The target is an adenine methyltransferase from Porticoccus sp., or possibly one domain of it.

Target sequence: MSRTDWETPQDFFDELDKEFHFRLDVCANDDNAKCNNYITEKLNGLTREWTDRFDLLNSCWMNPPYDRSIGLWMKKAYEESQKGNTVVCLIQGRSTDTKWWHNYVMKSSEIRFIKNRLHFGMDGKFSRANISSVVVIFRPYCKGYPTLSSIDTKGKELRERR

Starting binder: MTAEEVFEYLLELYKKDREEADRYIEENVPDREARKFLMQAIQLVAVNGPNLTDEIIEKIKEIFVRIWEEQ

Here is the predicted structure of the unmutated complex.
Amino acid sequence: MSRTDWETPQDFFDELDKEFHFRLDVCANDDNAKCNNYITEKLNGLTREWTDRFDLLNSCWMNPPYDRSIGLWMKKAYEESQKGNTVVCLIQGRSTDTKWWHNYVMKSSEIRFIKNRLHFGMDGKFSRANISSVVVIFRPYCKGYPTLSSIDTKGKELRERR
Amino acid sequence: MTAEEVFEYLLELYKKDREEADRYIEENVPDREARKFLMQAIQLVAVNGPNLTDEIIEKIKEIFVRIWEEQ
Repeated sequence: MSRTDWETPQDFFDELDKEFHFRLDVCANDDNAKCNNYITEKLNGLTREWTDRFDLLNSCWMNPPYDRSIGLWMKKAYEESQKGNTVVCLIQGRSTDTKWWHNYVMKSSEIRFIKNRLHFGMDGKFSRANISSVVVIFRPYCKGYPTLSSIDTKGKELRERR
Repeated sequence: MTAEEVFEYLLELYKKDREEADRYIEENVPDREARKFLMQAIQLVAVNGPNLTDEIIEKIKEIFVRIWEEQ
């Protein structure tokens, strides 16, 4: 079974969508796409322009394959942000020692750490993830270090009470 | 209000209450994809405006106005 078959929980996506109004899913298939406009594995989002048809800033959702290509996807997400696109990435909360983490994730605008484990769907069944997840947000022309925050598995901010 | 006045009104409203700004767009814009674009346009200027050039902000405003007037 391919990791590209895994589906993000709809309620988690919907919460972020309220904030970001996603118009393009850059790594999907016909069964798991979260946007009406999406790029399939065959079309390969790494080779495509993510810019909106108005030649204006797009809002992109990215749940990339969790394999050896992840660094290429994070590089592409960063590069698209430098063209003015917003890219919101759902990735594993591991591999913080890699070149791609430091070259690209650490140049993002935000890292939202997800408390507890997401349940990803495959063939209509949702299973608890074995690895933690984070949301990495590349805002247009982002630079400097990301801010850090916490969200729950429904995508809602975990408020600081003190 | 003119579309330009709506743009400025929504920027102020977004800073106070994002959901109310989004609701205003939902209530006035029938096309779903247009709604998403208009909501994102307001968010980008309200939140990310300091990181955008004046040229980009003006382009966003011009396209907002055009889409709004088409509704």

Every structure and outcome here is a computed prediction; no binding was measured.

## Variant 1

The binder's Phe37 rests against target Arg23, while its Gln40 hydrogen-bonds to Arg23 and the Asn58 backbone. How would you rate F37L + Q40N?

Most likely beneficial to predicted binding, so this becomes the working design, the one later swaps build on. Leu37 touches target Arg23 and Phe54, and Asn40 bonds to the Leu57 backbone. Smaller side chains may let the helix settle better, though neither swap can be credited alone.

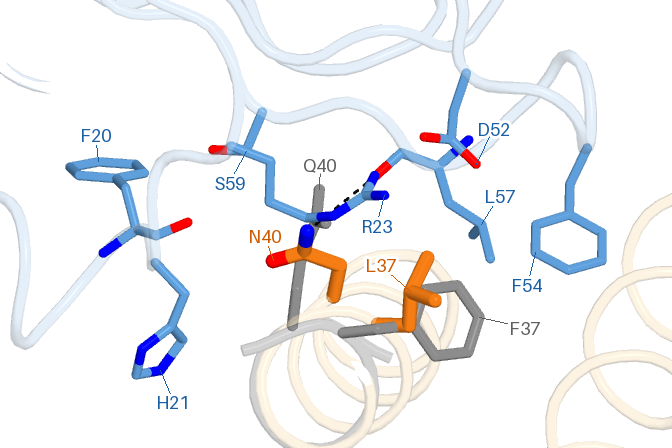
F37L + Q40N near target Arg23, Phe54 and Leu57, with old side chains gray, new ones orange and target residues blue. These views use one predicted model apiece and draw its polar contacts as dashes; the text counts only contacts that most of the models share.

## Variant 2

Binder Arg18, in helix 2, hydrogen-bonds to the target's Lys18 backbone and lies against Glu19. Can R18L out-bind the working design?

No, it is predicted to fall short and is dropped. Leu18 makes no lasting contact, probably because it lacks arginine's reach and hydrogen-bonding tip.

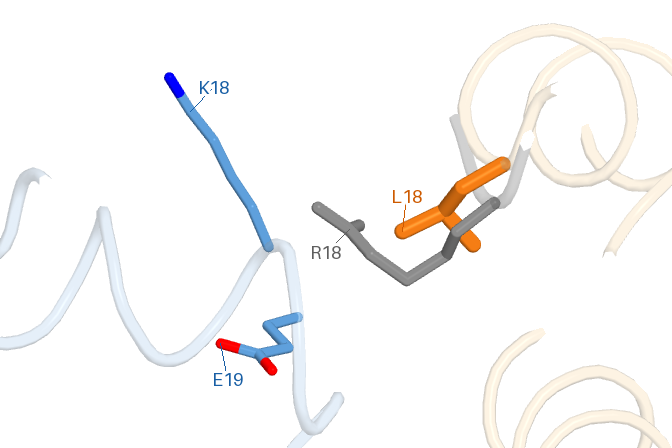
R18L beside target Lys18 and Glu19.

## Variant 3

Binder Gln43, in helix 3, hydrogen-bonds to the backbone of target Glu19. How does Q43R bind compared with the working design?

Far more weakly, by prediction, and it is set aside. No reliable bound arrangement emerges. A longer, positive side chain may be hard to accommodate near target Arg139 in this version of the binder.

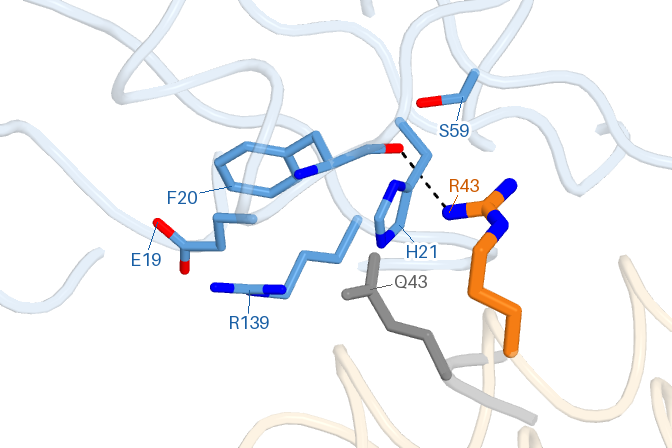
Q43R near target Glu19, Phe20 and Arg139.

## Variant 4

Binder Lys36 lies against target His21 and Arg23 and hydrogen-bonds to the Phe22 backbone. Would K36F leave binding unaffected?

No, predicted binding drops sharply, and Lys36 stays. The binder's placement becomes uncertain, plausibly because phenylalanine cannot supply lysine's bond to the backbone.

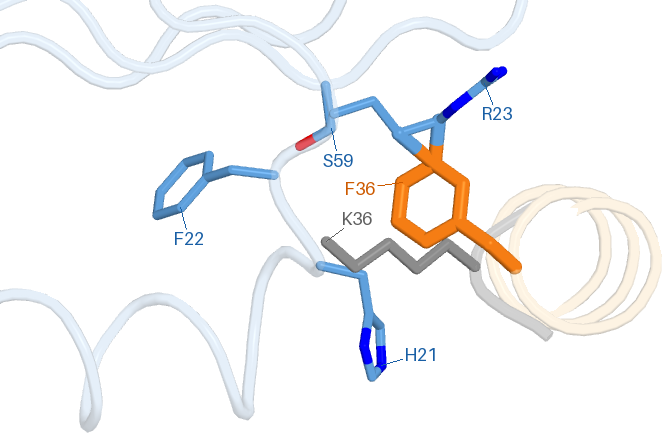
K36F beside target His21, Phe22 and Arg23.

## Variant 5

The binder's Arg18 and Gln43 bond to the target backbone at Lys18 and Glu19, while its Arg66 only grazes Phe54. What is the expected outcome of R18Q + Q43W + R66M?

Probably much diminished binding, so the swaps are discarded. With no dependable complex to inspect, the cause is unclear, although two backbone bonds are put at risk together.

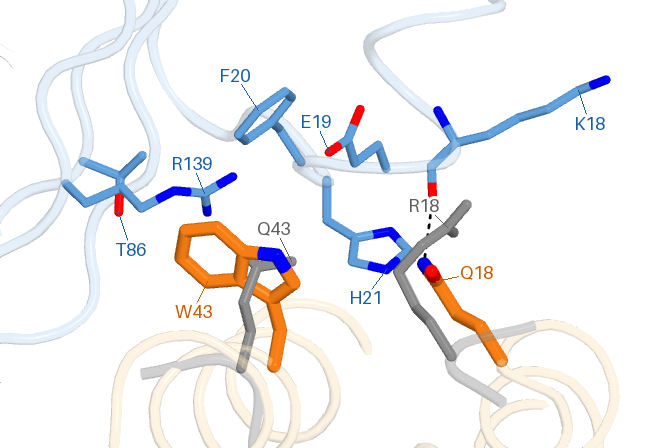
R18Q + Q43W near target Lys18, Glu19 and Phe20.

## Variant 6

Along binder helix 3, Leu37 touches target Arg23 and Phe54, Gln43 bonds to Glu19, and Leu44 meets Leu57 and Pro140. Is L37I + Q43E + L44M harmful or helpful?

Very harmful, the prediction suggests, and it is not kept. Docking is unresolved. Glu43 would bring negative charge toward target Glu19, but reshaping the leucines could matter as much.

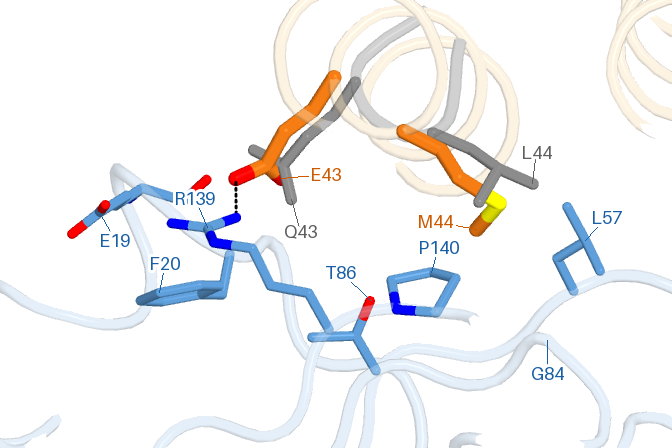
Q43E + L44M near target Glu19, Leu57 and Pro140.

## Variant 7

Binder Lys36 and Leu37 both touch target Arg23, while Asn51 skims the stretch from Pro140 to Lys143. How would you rate K36M + L37F + N51F?

Most likely very harmful to predicted binding, and the working design stands. No clear fit is found. As with K36F, the amine that bonds to target Phe22 is gone, though the other swaps may contribute.

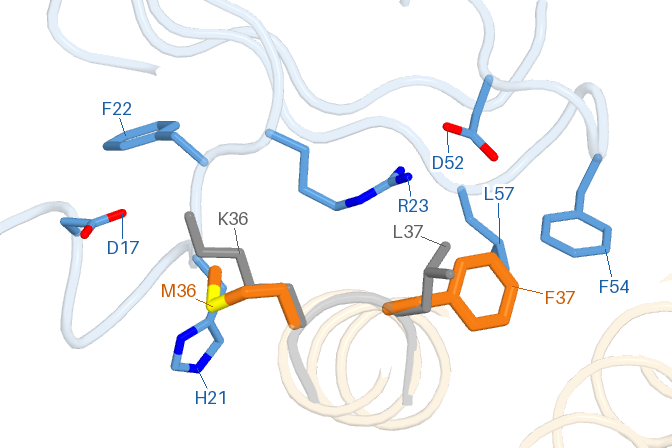
K36M + L37F laid onto the working design's pose, near target Phe22, Arg23 and Phe54.

## Variant 8

Binder Glu33 forms a salt bridge with target Arg23, Gln43 bonds to Glu19, and Ile67 touches Phe54. Can E33A + Q43P + I67D out-bind the working design?

No, it is predicted to fall far short and is rejected. The complex is poorly defined, and each swap is suspect: alanine removes a charge pair, proline disrupts helices, and aspartate puts charge at a hydrophobic contact.

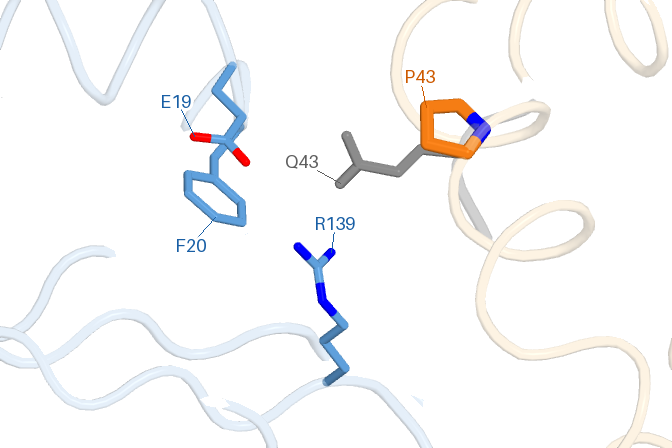
Q43P overlaid on the working design's pose, near target Glu19, Phe20 and Arg139.

## Variant 9

Binder Leu37 sits against target Arg23 and Phe54, and Met39 against His21. How does L37M + M39R bind compared with the working design?

Much more weakly in the prediction, so neither swap stays. There is no trustworthy placement to explain why. Methionine may fit less snugly than leucine, or arginine may suit His21 poorly.

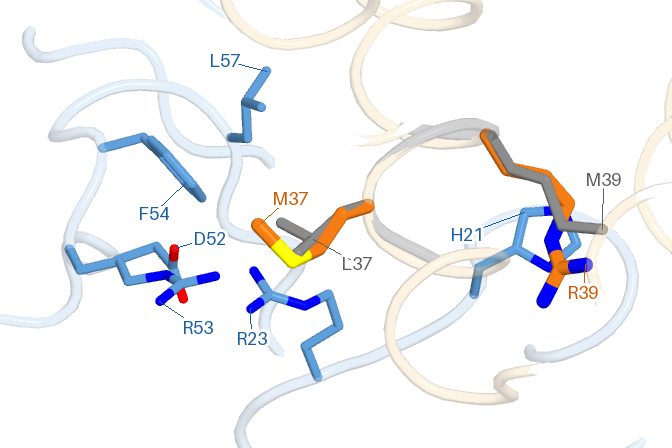
L37M + M39R laid onto the working design's pose, near target His21, Arg23 and Phe54.

## Variant 10

Binder Asn48 touches target Pro140, Asn51 brushes the same loop, and Ile63 meets Phe54 and Leu57. Would N48D + N51F + I63L leave binding unaffected?

No, predicted binding falls steeply, and the variant is dropped. The binder has no settled position, and the three swaps cannot be separated. N51F also appeared in variant 7, which raises suspicion without proving anything.

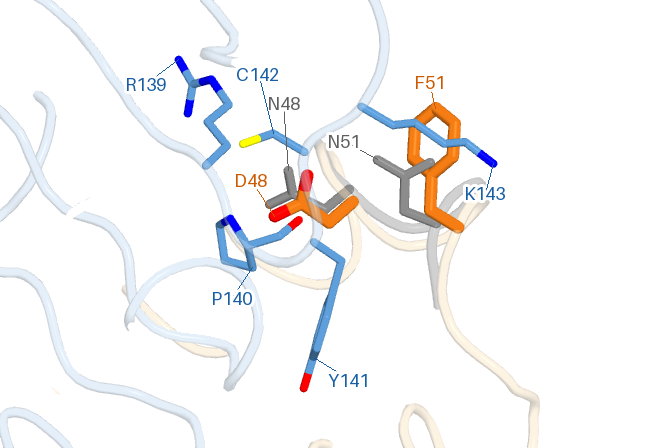
N48D + N51F overlaid on the working design's pose, beside target residues Arg139 to Lys143.

## Variant 11

The binder's Gln43 still bonds to the target's Glu19 backbone. What is the expected outcome of Q43K?

Probably greatly diminished binding, so glutamine remains. Lysine, like arginine earlier, yields no convincing complex, suggesting that positive charge here is not enough by itself.

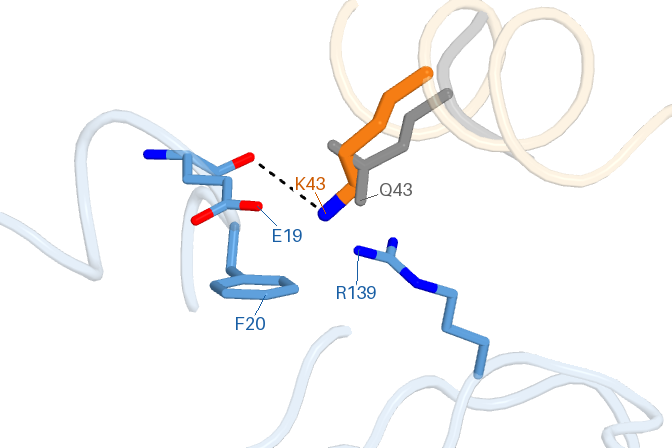
Q43K near target Glu19, Phe20 and Arg139.

## Variant 12

Binder Asn48 rests on target Pro140, and Ile56, in helix 4, on Tyr141. Is N48F + I56W harmful or helpful?

Strongly harmful, by prediction, and both swaps are discarded. The docking becomes doubtful. Two large rings may crowd this target loop, though either could be responsible.

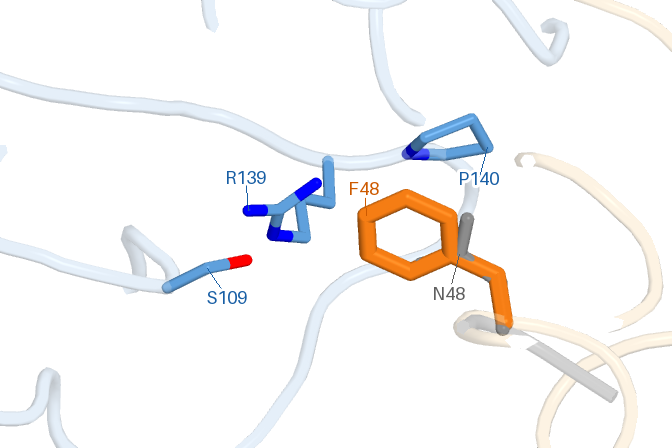
N48F laid onto the working design's pose, near target Arg139 and Pro140.

## Variant 13

Binder Leu37 contacts target Arg23 and Phe54, while Val47 contacts Arg139. How would you rate L37M + V47I?

Most likely very harmful to predicted binding, so it is set aside. Despite conservative chemistry, no reliable fit appears. L37M is shared with variant 9, hinting that shape matters at 37, but it is never tested alone.

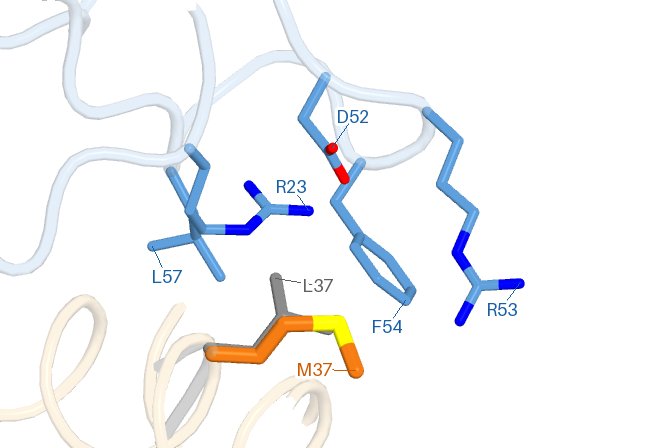
L37M overlaid on the working design's pose, near target Arg23, Phe54 and Leu57.

## Variant 14

Binder Gln43 bonds to target Glu19, and Asn51 lightly touches the loop around Tyr141. Can Q43L + N51Q out-bind the working design?

No, it is predicted to fall well short and is not kept. The bound arrangement is uncertain. Leucine cannot make glutamine's hydrogen bond, a plausible cost, though N51Q may share the blame.

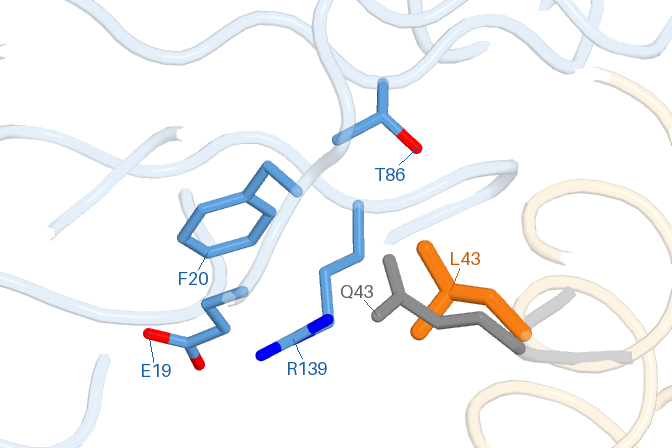
Q43L laid onto the working design's pose, near target Glu19, Phe20 and Thr86.

## Variant 15

Binder Asp22 hydrogen-bonds to target His21, Met39 lies against that same histidine, and Gln43 bonds to Glu19. How does D22R + M39Q + Q43R bind compared with the working design?

More tightly, by prediction, and it becomes the working design. Arg22 lies along target Lys18 and His21, and Gln39 keeps the His21 contact. Arg43 rests on Phe20 and bonds to Thr86 and the Glu19 and Phe20 backbones, despite the like charge of target Arg139 nearby. Binder Arg18 trades its backbone bond for a salt bridge with target Glu19.

Since Q43R alone fared so badly, one or both companion swaps apparently let the arginine find its place.

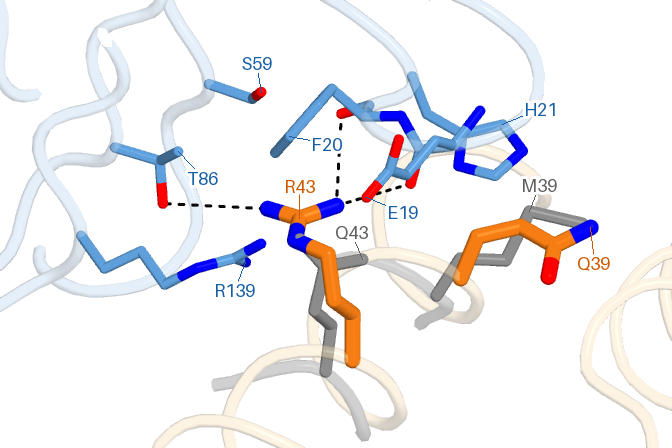
M39Q + Q43R near target Glu19, Phe20, His21, Thr86 and Arg139.

## Variant 16

Binder Arg43 now bonds to target Glu19, Phe20 and Thr86, while Arg66 and Ile67 hardly reach Phe54. Would R43I + R66M + I67V leave binding unaffected?

No, predicted binding drops, and the swaps are rejected. Met66 and Val67 both settle against target Phe54, but Ile43 makes only glancing contacts, and binder Arg18 loses its salt bridge. The added hydrophobic contact seemingly cannot repay the lost polar bonds.

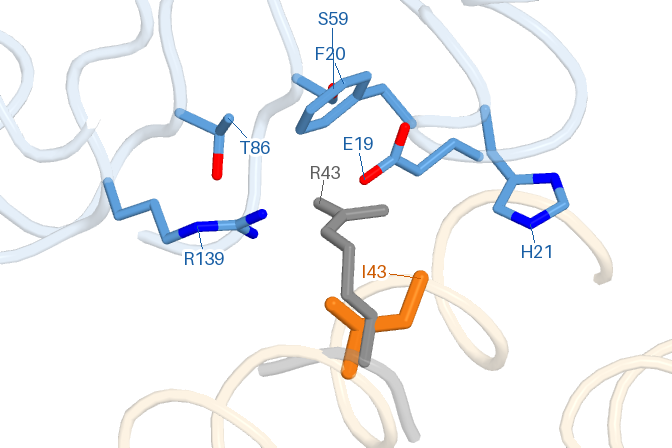
R43I near target Glu19, Phe20, Thr86 and Arg139.

## Variant 17

Binder Arg22 lies along target Lys18 and His21, and Leu37 touches Arg23, Phe54 and Leu57. What is the expected outcome of R22E + L37Q?

Probably far weaker binding, so the working design stands. No credible complex forms. Polar glutamine may suit the Phe54 and Leu57 patch poorly, and the charge reversal at 22 may also cost something.

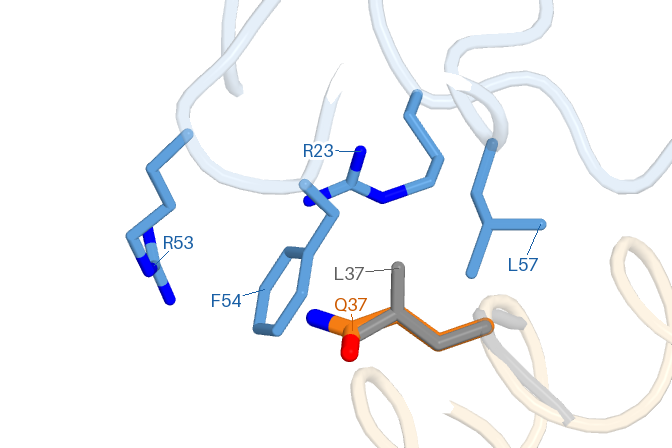
L37Q overlaid on the working design's pose, near target Arg23, Phe54 and Leu57.

## Variant 18

Binder Asn48, at the end of helix 3, now rests against target Arg139. Is N48D harmful or helpful?

Very helpful, the prediction suggests, and it is kept. Asp48 touches both Arg139 and Pro140. Binder Leu37 and Ile63 shift onto target Leu56, giving up Leu57 and Phe54 respectively, and Leu44 leaves Pro140.

Negative charge plausibly complements target Arg139 and eases its closeness to binder Arg43, although no salt bridge is seen. The loss in variant 10 therefore probably reflects the accompanying swaps or the earlier background.

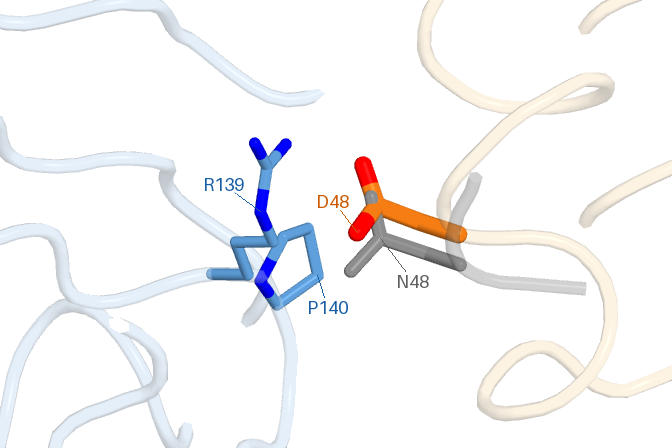
N48D beside target Arg139 and Pro140.

## What the target wants

The best design carries D22R + F37L + M39Q + Q40N + Q43R + N48D. It has a confidently modelled interface and is predicted to bind far better than the start.

Final binder: MTAEEVFEYLLELYKKDREEARRYIEENVPDREARKLLQNAIRLVAVDGPNLTDEIIEKIKEIFVRIWEEQ

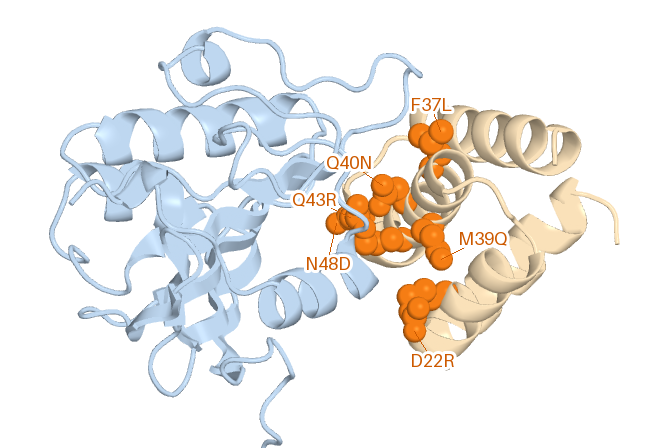
The whole final complex, with the target pale blue, the binder pale orange and side chains that differ from the start as orange spheres.

The predictions favor long, polar side chains facing target residues Lys18 to Arg23. The binder's Arg18 pairs with Glu19, Glu33 pairs with Arg23, and Lys36 and Asn40 bond to the backbone. Arg43 reaches Phe20 and Thr86, but is favored only in the company of Arg22 and Gln39.

They also favor aliphatic binder residues against target Phe54, Leu56 and Leu57, supplied by Leu37, Leu44, Ile60 and Ile63, with Leu52 and Ile56 on Tyr141. Beside target Arg139, a small acidic residue at binder position 48 gives the clearest single-swap gain.

The predictions argue against hydrophobic replacements for binder Arg18 or Lys36. Less certainly, since these swaps came in groups, they discourage replacing Leu37, making position 43 nonpolar, or adding bulky rings at 48, 51 or 56.